User: Which surface of the target, a DUF4878 domain-containing protein from Acidithiobacillus, does this nanobody cover?

Target: MSKSFHWTAMMFMVLSMAGCASADHQSSPKAVATAYMRDVLHDKARSAIELTHGYAMATPKGQAELRHDADRREKRVAHKVAHDLSKDGGITKTTVDKVEKMGKNTAVTISITTGNGKVSKVVVFTSRHHGKWYCDYIL

Starting binder: QVQLQESGGGLVEAGGSLRLSCLGSGLDSDLDGVGWFRQAPGKEREFVASISWSGGITNYADSVKGRFTISRDNAKNTVYLQMSSLKPEDTAVYYCAGILIFAYEVWGQGTQVTVSS

A model of the two together, with the target as the first chain:
């Protein structure tokens, strides 16, 4: 039994018992932006695309194409992203810096700090549709 | 092999206009958002304007709303920032930035905009 498997299982059990309150990832601009960036930064392209308004509004055929597209782009880009993050010492901190209404979008600025101290900022443009928040695009 | 290159910066009198261009290469269908940031001496880099890759959604910082317009020409792989009613406070190095769907960011080298009073 590998150390990684045992450690991972133990971590999940502790977190579940310590108050696993399911947070609705689409309950606020901050929640959806944080969930989207977490998925993107952990190579979960399918989960990330499912938080977008474009995906939610697509037909089942359109959704399948968007998932296929996400898989293709992850294959092409994630290797380089993983390399660049590893070179910088991995992600040590993520912080929501600012939430700012911009007309129909609400912009959530997130700082990503790496082990070498470098800070990168991403703006997640969110919007609310029928009581749910979505990621429309990032910059 | 993804690159962005800005052009169109320069010196302009207050009240004047400039159009910045951002030419992308190797980025075609992988972009999620493209936009402009600016950095004045001694200040942090700040968001100016952005456009979704589909071209359907634009956003602007409050300080430039009504004066700047972002647009995209898909056939030329170019994003434009039309700046009007320029003020000395708009003086900065303007950076074009793009981001791929997986948060891989790409930055141009910057173009200086100087607005004289």
């Amino acid at each position: 039994m590998s150390k990684s498997f045992h450690w991972t299982a133990m971590m999940f059990m502790v977190l579940s018992m310590a108050g696993c309150a399911s947070a609705d990832h689409q309950s606020s601009p901050k929640a959806v932006a944080t969930a989207y960036m977490r998925d993107v930064l952990h190579d979960k392209a399918r989960s990330a695309i499912e938080l977008t308004h474009g995906y939610a509004m697509a037909t089942p055929k359109g959704q399948a194409e968007l998932r296929h597209d996400a898989d293709r782009r992850e294959k092409r880009v994630a290797h380089k992203v993983a390399h660049d993050l590893s070179k910088d010492g991995g992600i040590t901190k993520t912080t929501v810096d600012k939430v700012e209404k911009m007309g129909k979008n609400t912009a959530v600025t997130i700082s990503i700090t790496t082990g070498n101290g470098k800070v990168s900022k991403v703006v997640v443009f969110t919007s609310r549709h029928h009581g749910k928040w979505y990621c429309d695009y990032i910059l | 092999q993804v690159q962005l290159q800005e052009s169109g910066g320069g010196l302009v009198e207050a009240g004047g206009s400039l159009r910045l261009s951002c030419l992308g290469s190797g980025l075609d269908s992988d972009l999620d958002g493209v936009g402009w940031f600016r950095q004045a001496p001694g200040k942090e880099r700040e968001f100016v304007a952005s456009i979704s890759w589909s071209g359907g959604i634009t956003n602007y910082a409050d300080s430039v709303k009504g004066r700047f317009t972002i647009s995209r020409d898909n056939a030329k792989n170019t994003v434009y920032l039309q700046m009007s009613s320029l003020k000395p406070e708009d003086t900065a190095v303007y950076y074009c930035a793009g981001i791929l769907i997986f948060a891989y960011e790409v930055w141009g080298q910057g173009t200086q905009v100087t607005v004289s009073s």

Model: It covers a strand surface around target Phe125, Tyr137, Ile138 and Leu139, plus neighbouring helices bearing Val40, Arg73, Arg76 and Lys80. Numbering is sequential along each chain, not by an antibody scheme. All structures and outcomes here are computed rather than measured. Each candidate is compared with the reference, the best design so far.

User: How does the binder substitution F102W alter the interaction?

Model: The predicted interaction is about the same, so the reference stays. In CDR3, Phe102 lies against target Val40, Ala45, Arg73 and Glu74. Tryptophan keeps Val40 and trades the others for Val77 and Val81, apparently an even exchange.

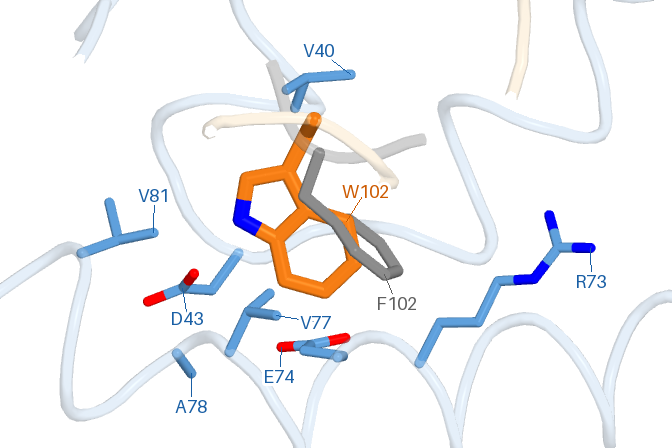
F102W near target Val40, Val77 and Val81, with the old side chain gray, the new one orange and target residues blue. Here and below, any dashes link polar atoms that lie close in one sampled model; the description keeps to bonds found in a majority of the models.

User: How does S52M fare against the reference?

Model: It is predicted to fare far worse. Ser52 in CDR2 rests against target Tyr137. The candidate has no reliable pose, so crowding by the longer methionine is only a guess.

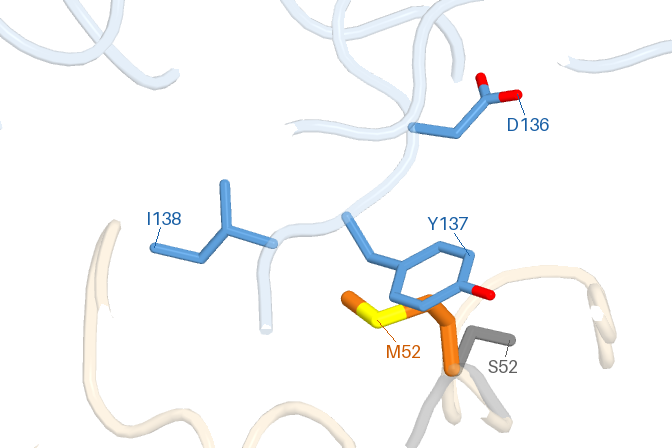
S52M overlaid on the earlier design's pose, beside target Asp136, Tyr137 and Ile138.

User: Should I worry about what E105Q does to binding?

Model: No, predicted binding improves, and this becomes the reference. Glu105 in CDR3 only grazes target Ser120 and Lys121, whereas glutamine hydrogen-bonds to the Lys121 backbone. An amide can donate a hydrogen bond where a carboxylate cannot, which may explain the gain.

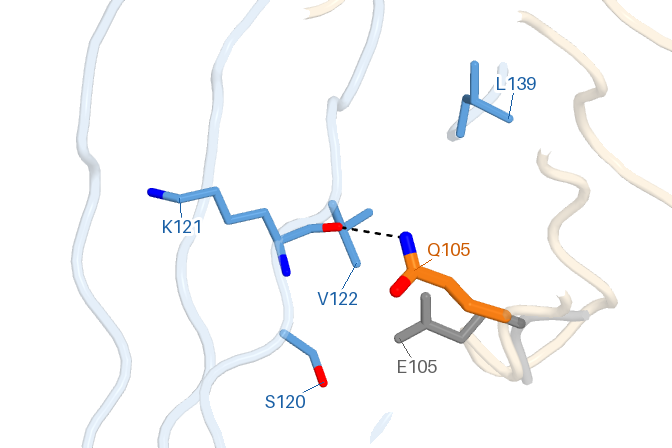
E105Q beside target Ser120, Lys121 and Val122.

User: Is binding gained or reduced with D32Y?

Model: Greatly reduced, in the prediction. Asp32 in CDR1 sits against target Tyr137 and Ile138 and hydrogen-bonds to the latter's backbone. Tyrosine hardly reaches Ile138, and binder Ser29 loses its backbone hydrogen bond to target Arg73, suggesting that the bulky ring displaces the loop.

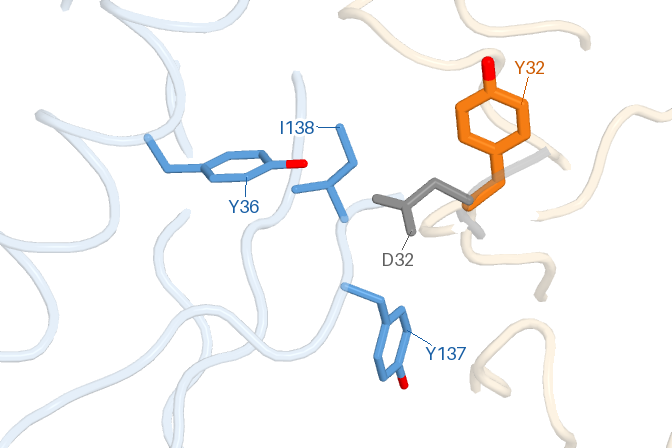
D32Y beside target Tyr36, Tyr137 and Ile138.

User: Would G35E strengthen the binder's grip?

Model: No, the modelled grip is much weaker. Binder Gly35 just brushes target Leu139, and glutamate yields no dependable pose. A long, charged side chain may be hard to accommodate beside that leucine.

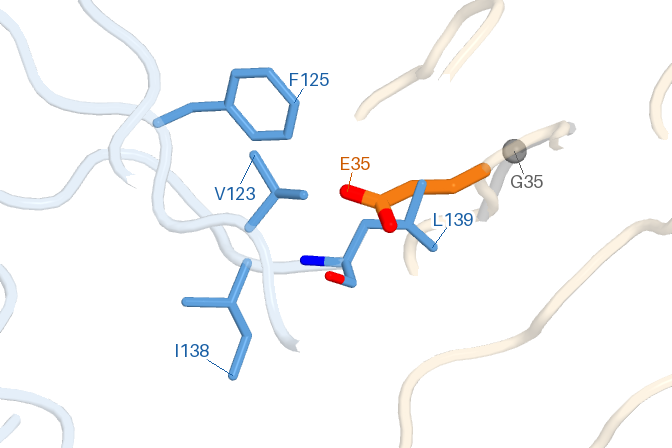
G35E overlaid on the earlier design's pose, near target Phe125 and Leu139.

User: Is the candidate with G35S and A103S predicted to be the better binder?

Model: No, it is predicted to be far worse. In the reference, binder Gly35 skims target Leu139, and binder Ala103 skims target Met37, Val40, Leu41 and Ile138. Hydroxyls may suit these nonpolar surroundings poorly, but the new pose is uncertain and neither substitution can be blamed alone.

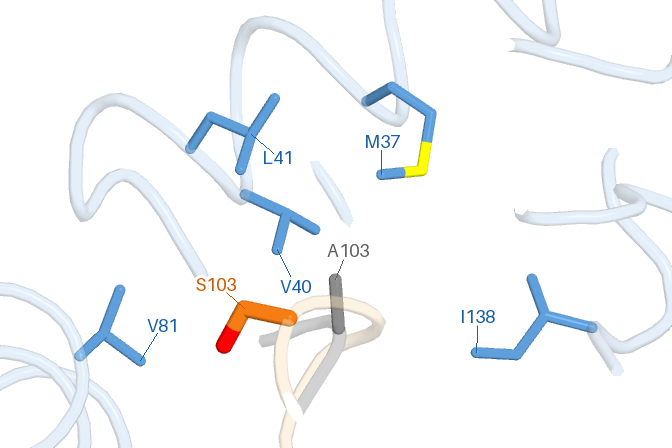
A103S near target Met37, Val40, Leu41 and Ile138.

User: What does I99R do to the interaction?

Model: It enhances the predicted interaction and joins E105Q in the reference. Like Ile99 in CDR3, arginine lies against target Val122, Ile138 and Leu139, but it also hydrogen-bonds to the backbones of target Lys121 and Leu139. Its hydrocarbon stem and polar tip seem to outweigh the loss of hydrogen bonds from binder Ser29 and Gln105.

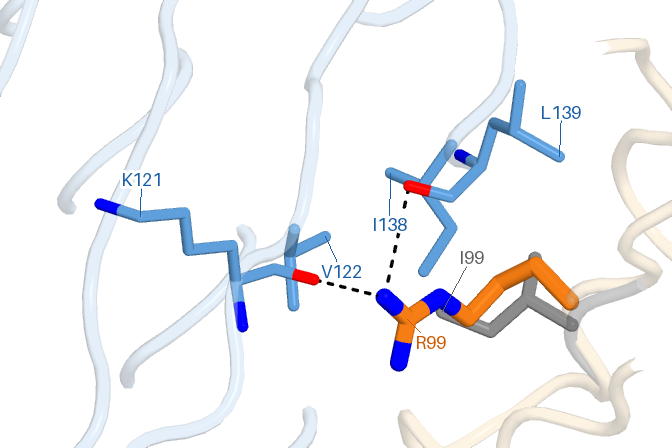
I99R among target Lys121, Val122, Ile138 and Leu139.

User: How does N59M compare with the reference?

Model: It fares worse in the prediction. Asn59 in CDR2 hydrogen-bonds to target Asn105 and Tyr137. Methionine still touches these and target Phe125, but cannot reproduce the amide's bonds, which probably accounts for the drop.

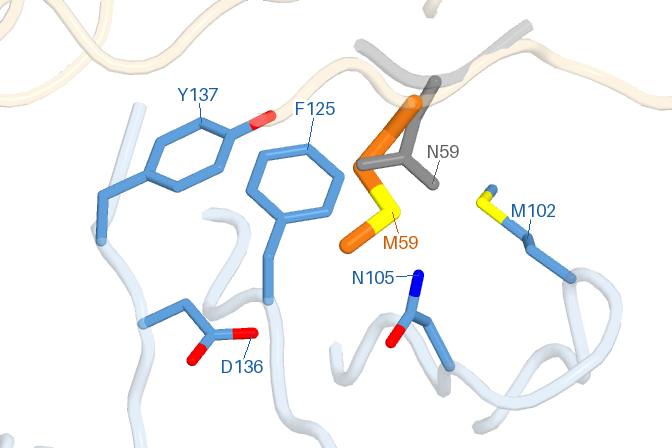
N59M beside target Asn105, Phe125 and Tyr137.

User: Should I worry about combining I101S and F102V?

Model: No, binding is expected to improve, and both enter the reference. Binder Ile101 leans on target Arg73, while serine hydrogen-bonds to target Glu74. Binder Val102 keeps target Val40 and exchanges Ala45 and Arg73 for Tyr36, Met37 and Leu41, a hydrophobic patch that plausibly suits a compact side chain. Binder Asp32 loses its hydrogen bond to target Ile138. Neither substitution is tested alone.

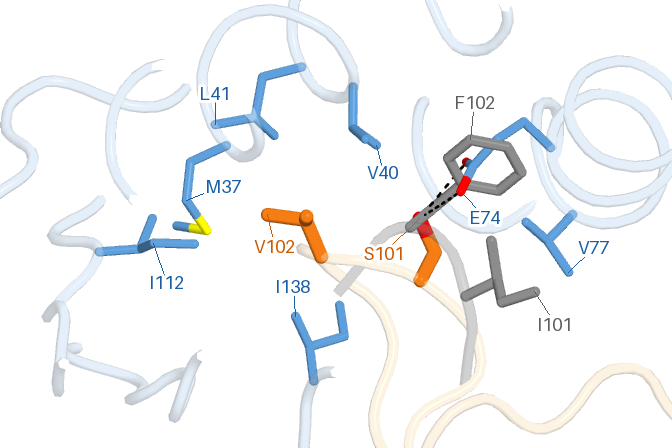
I101S and F102V near target Met37, Val40, Leu41 and Glu74.

User: Is binding gained or reduced with S52G and R99I?

Model: Predicted binding is sharply reduced. Glycine gives up most of binder Ser52's contact with target Tyr137. Isoleucine retains the nonpolar contacts of binder Arg99 but not its hydrogen bonds, and binder Ser101 loses its bond to target Glu74. Either substitution could contribute.

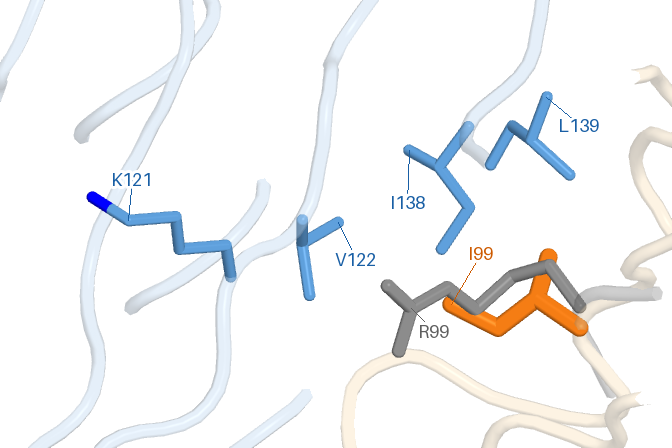
R99I among target Lys121, Val122, Ile138 and Leu139.

User: Would V34P tighten the grip?

Model: No, the computed grip is far weaker. Both residues only graze target Leu139, but with proline, binder Gly33 loses its backbone-to-backbone hydrogen bond with target Ile138. Proline's restricted geometry may distort this part of CDR1.

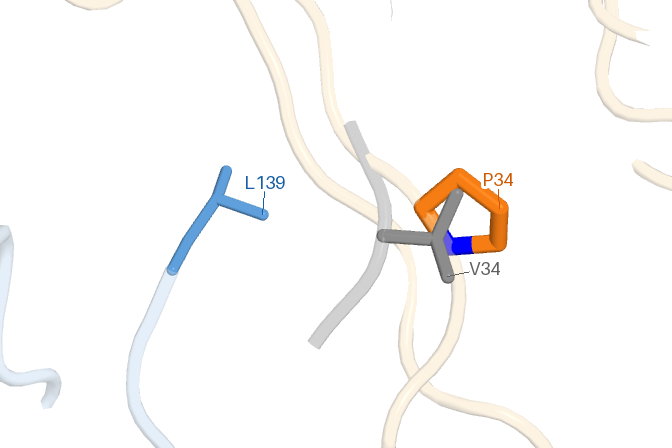
V34P beside target Leu139.

User: Do V34S and R99L together make a better predicted binder?

Model: No, the prediction is far worse. Serine, like binder Val34, scarcely meets target Leu139. Leucine lacks binder Arg99's hydrogen bonds and its contact with target Val122, and binder Ser101 again loses its bond. These losses are plausible causes, though the substitutions' effects cannot be separated.

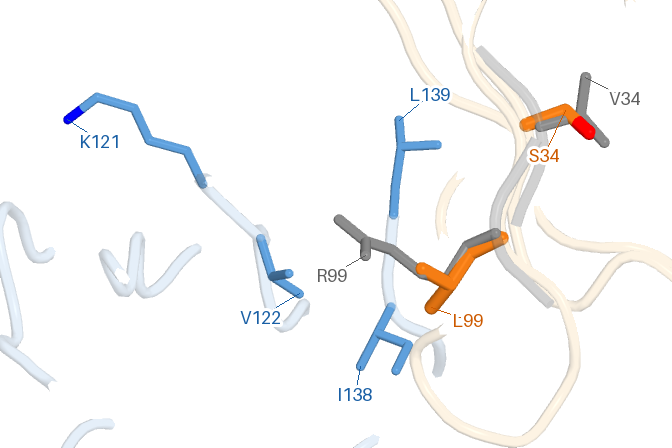
V34S and R99L near target Val122, Ile138 and Leu139.

User: How does T58S alter the interaction?

Model: It leaves the predicted interaction essentially unaltered and is not kept. Either side chain at this CDR2 position only brushes target Tyr137, so threonine's methyl seems dispensable.

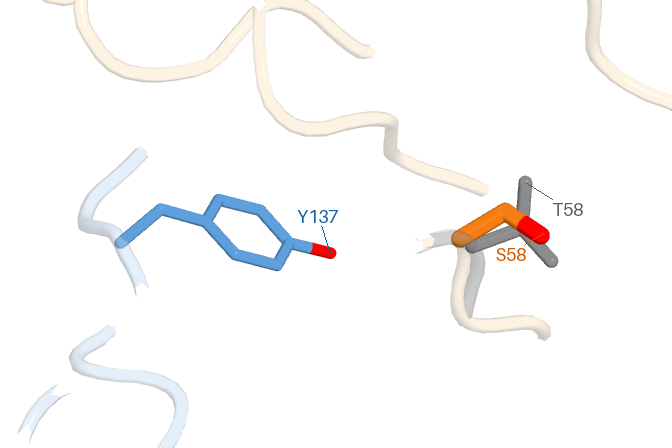
T58S beside target Tyr137.

User: How does A97N fare against the reference?

Model: Far worse, by prediction. Alanine and asparagine both make only marginal contact with target Leu139, so direct contacts do not explain it. Binder Ser101 loses its bond to target Glu74, hinting that the larger residue shifts CDR3.

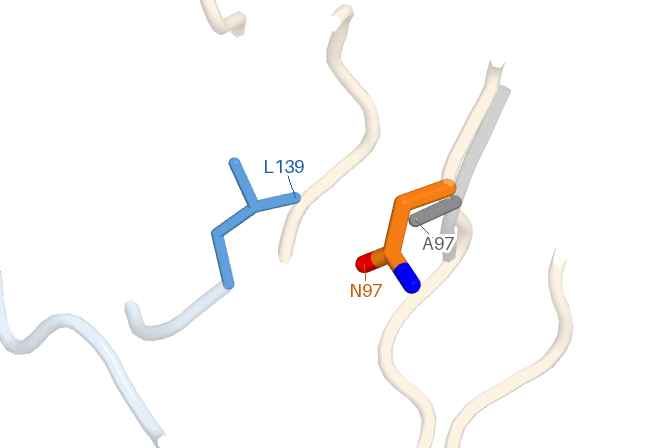
A97N beside target Leu139.

User: Is L31Y with T58S any cause for worry?

Model: No, predicted binding is about level, and the reference stays. Binder Leu31 has no lasting target contact, tyrosine only skims target Arg73, and binder Ser58 remains peripheral. Binder Asp30 gains a salt bridge to target Arg72 but fits less closely against Arg76.

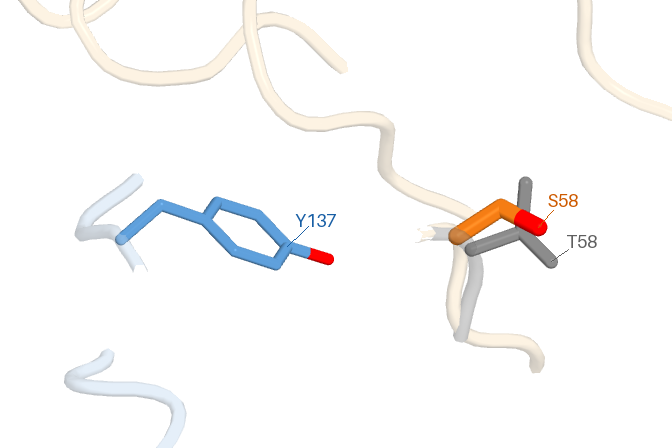
T58S next to target Tyr137.

User: Is binding gained or reduced with D30W and Y104I?

Model: It is predicted to fall steeply. Tryptophan still touches target Arg76 but forfeits binder Asp30's salt bridge to it. Binder Tyr104 spans target Val77, Lys80 and Val81, while isoleucine reaches only Lys80. Lost charge pairing, reduced helix coverage or both could be responsible.

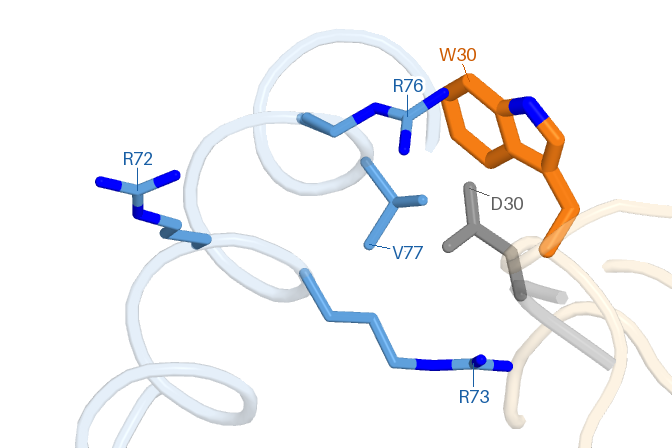
D30W near target Arg72, Arg73 and Arg76.

User: Would L31F strengthen the grip?

Model: No, modelled binding stays roughly where it was, and the reference stands. Neither leucine nor phenylalanine at this CDR1 position holds a steady contact with the target, which probably explains the indifference.

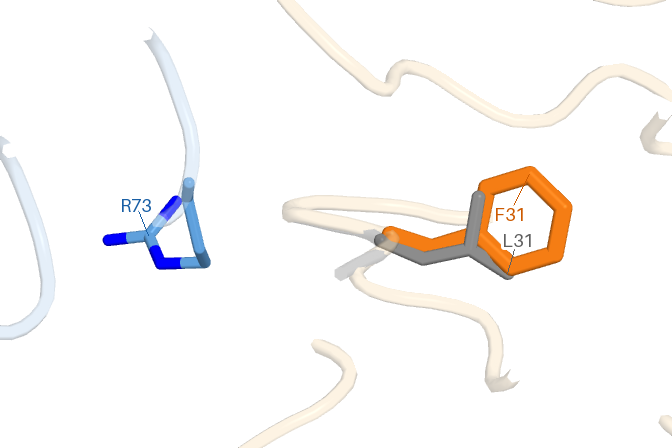
L31F near target Arg73.

User: Which design is best overall?

Model: The one carrying I99R, I101S, F102V and E105Q. It is predicted to bind far better than the start, with a confidently modelled interface.

Final binder: QVQLQESGGGLVEAGGSLRLSCLGSGLDSDLDGVGWFRQAPGKEREFVASISWSGGITNYADSVKGRFTISRDNAKNTVYLQMSSLKPEDTAVYYCAGRLSVAYQVWGQGTQVTVSS

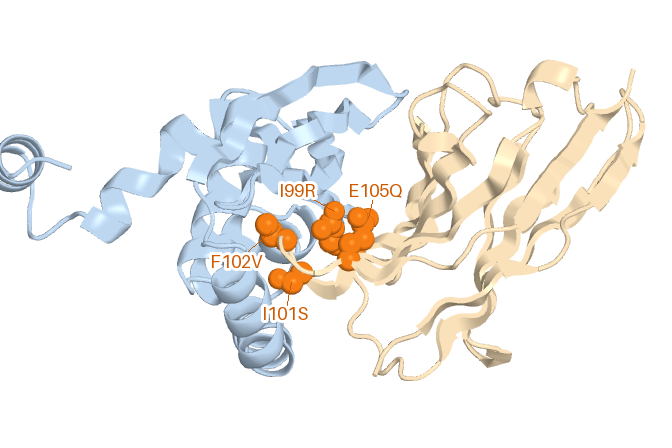
The final complex, with the target pale blue, the binder pale orange and side chains that differ from the start as orange spheres.

User: What does this target want from a binder?

Model: Along the strands, the predictions favor nonpolar contact combined with hydrogen bonds. Binder Arg99 supplies both, Gly33 pairs with the target backbone, and Ser50 and Asn59 bond to target Tyr137. Binder framework residues Phe37 and Phe47 cover target Leu139. Binder Gln105 helps when introduced, although its bond disappears alongside Arg99.

On the helices, they favor binder Asp30 opposite target Arg76, aromatic Tyr104 across target Val77, Lys80 and Val81, and the pairing of small, polar Ser101 at target Glu74 with compact Val102 near target Val40.

Binder positions 31 and 58 tolerate the substitutions tried. The predictions argue against methionine at binder 52 or 59, tyrosine at 32, proline at 34, glutamate at 35 and asparagine at 97, so even a position with little target contact can be costly to change.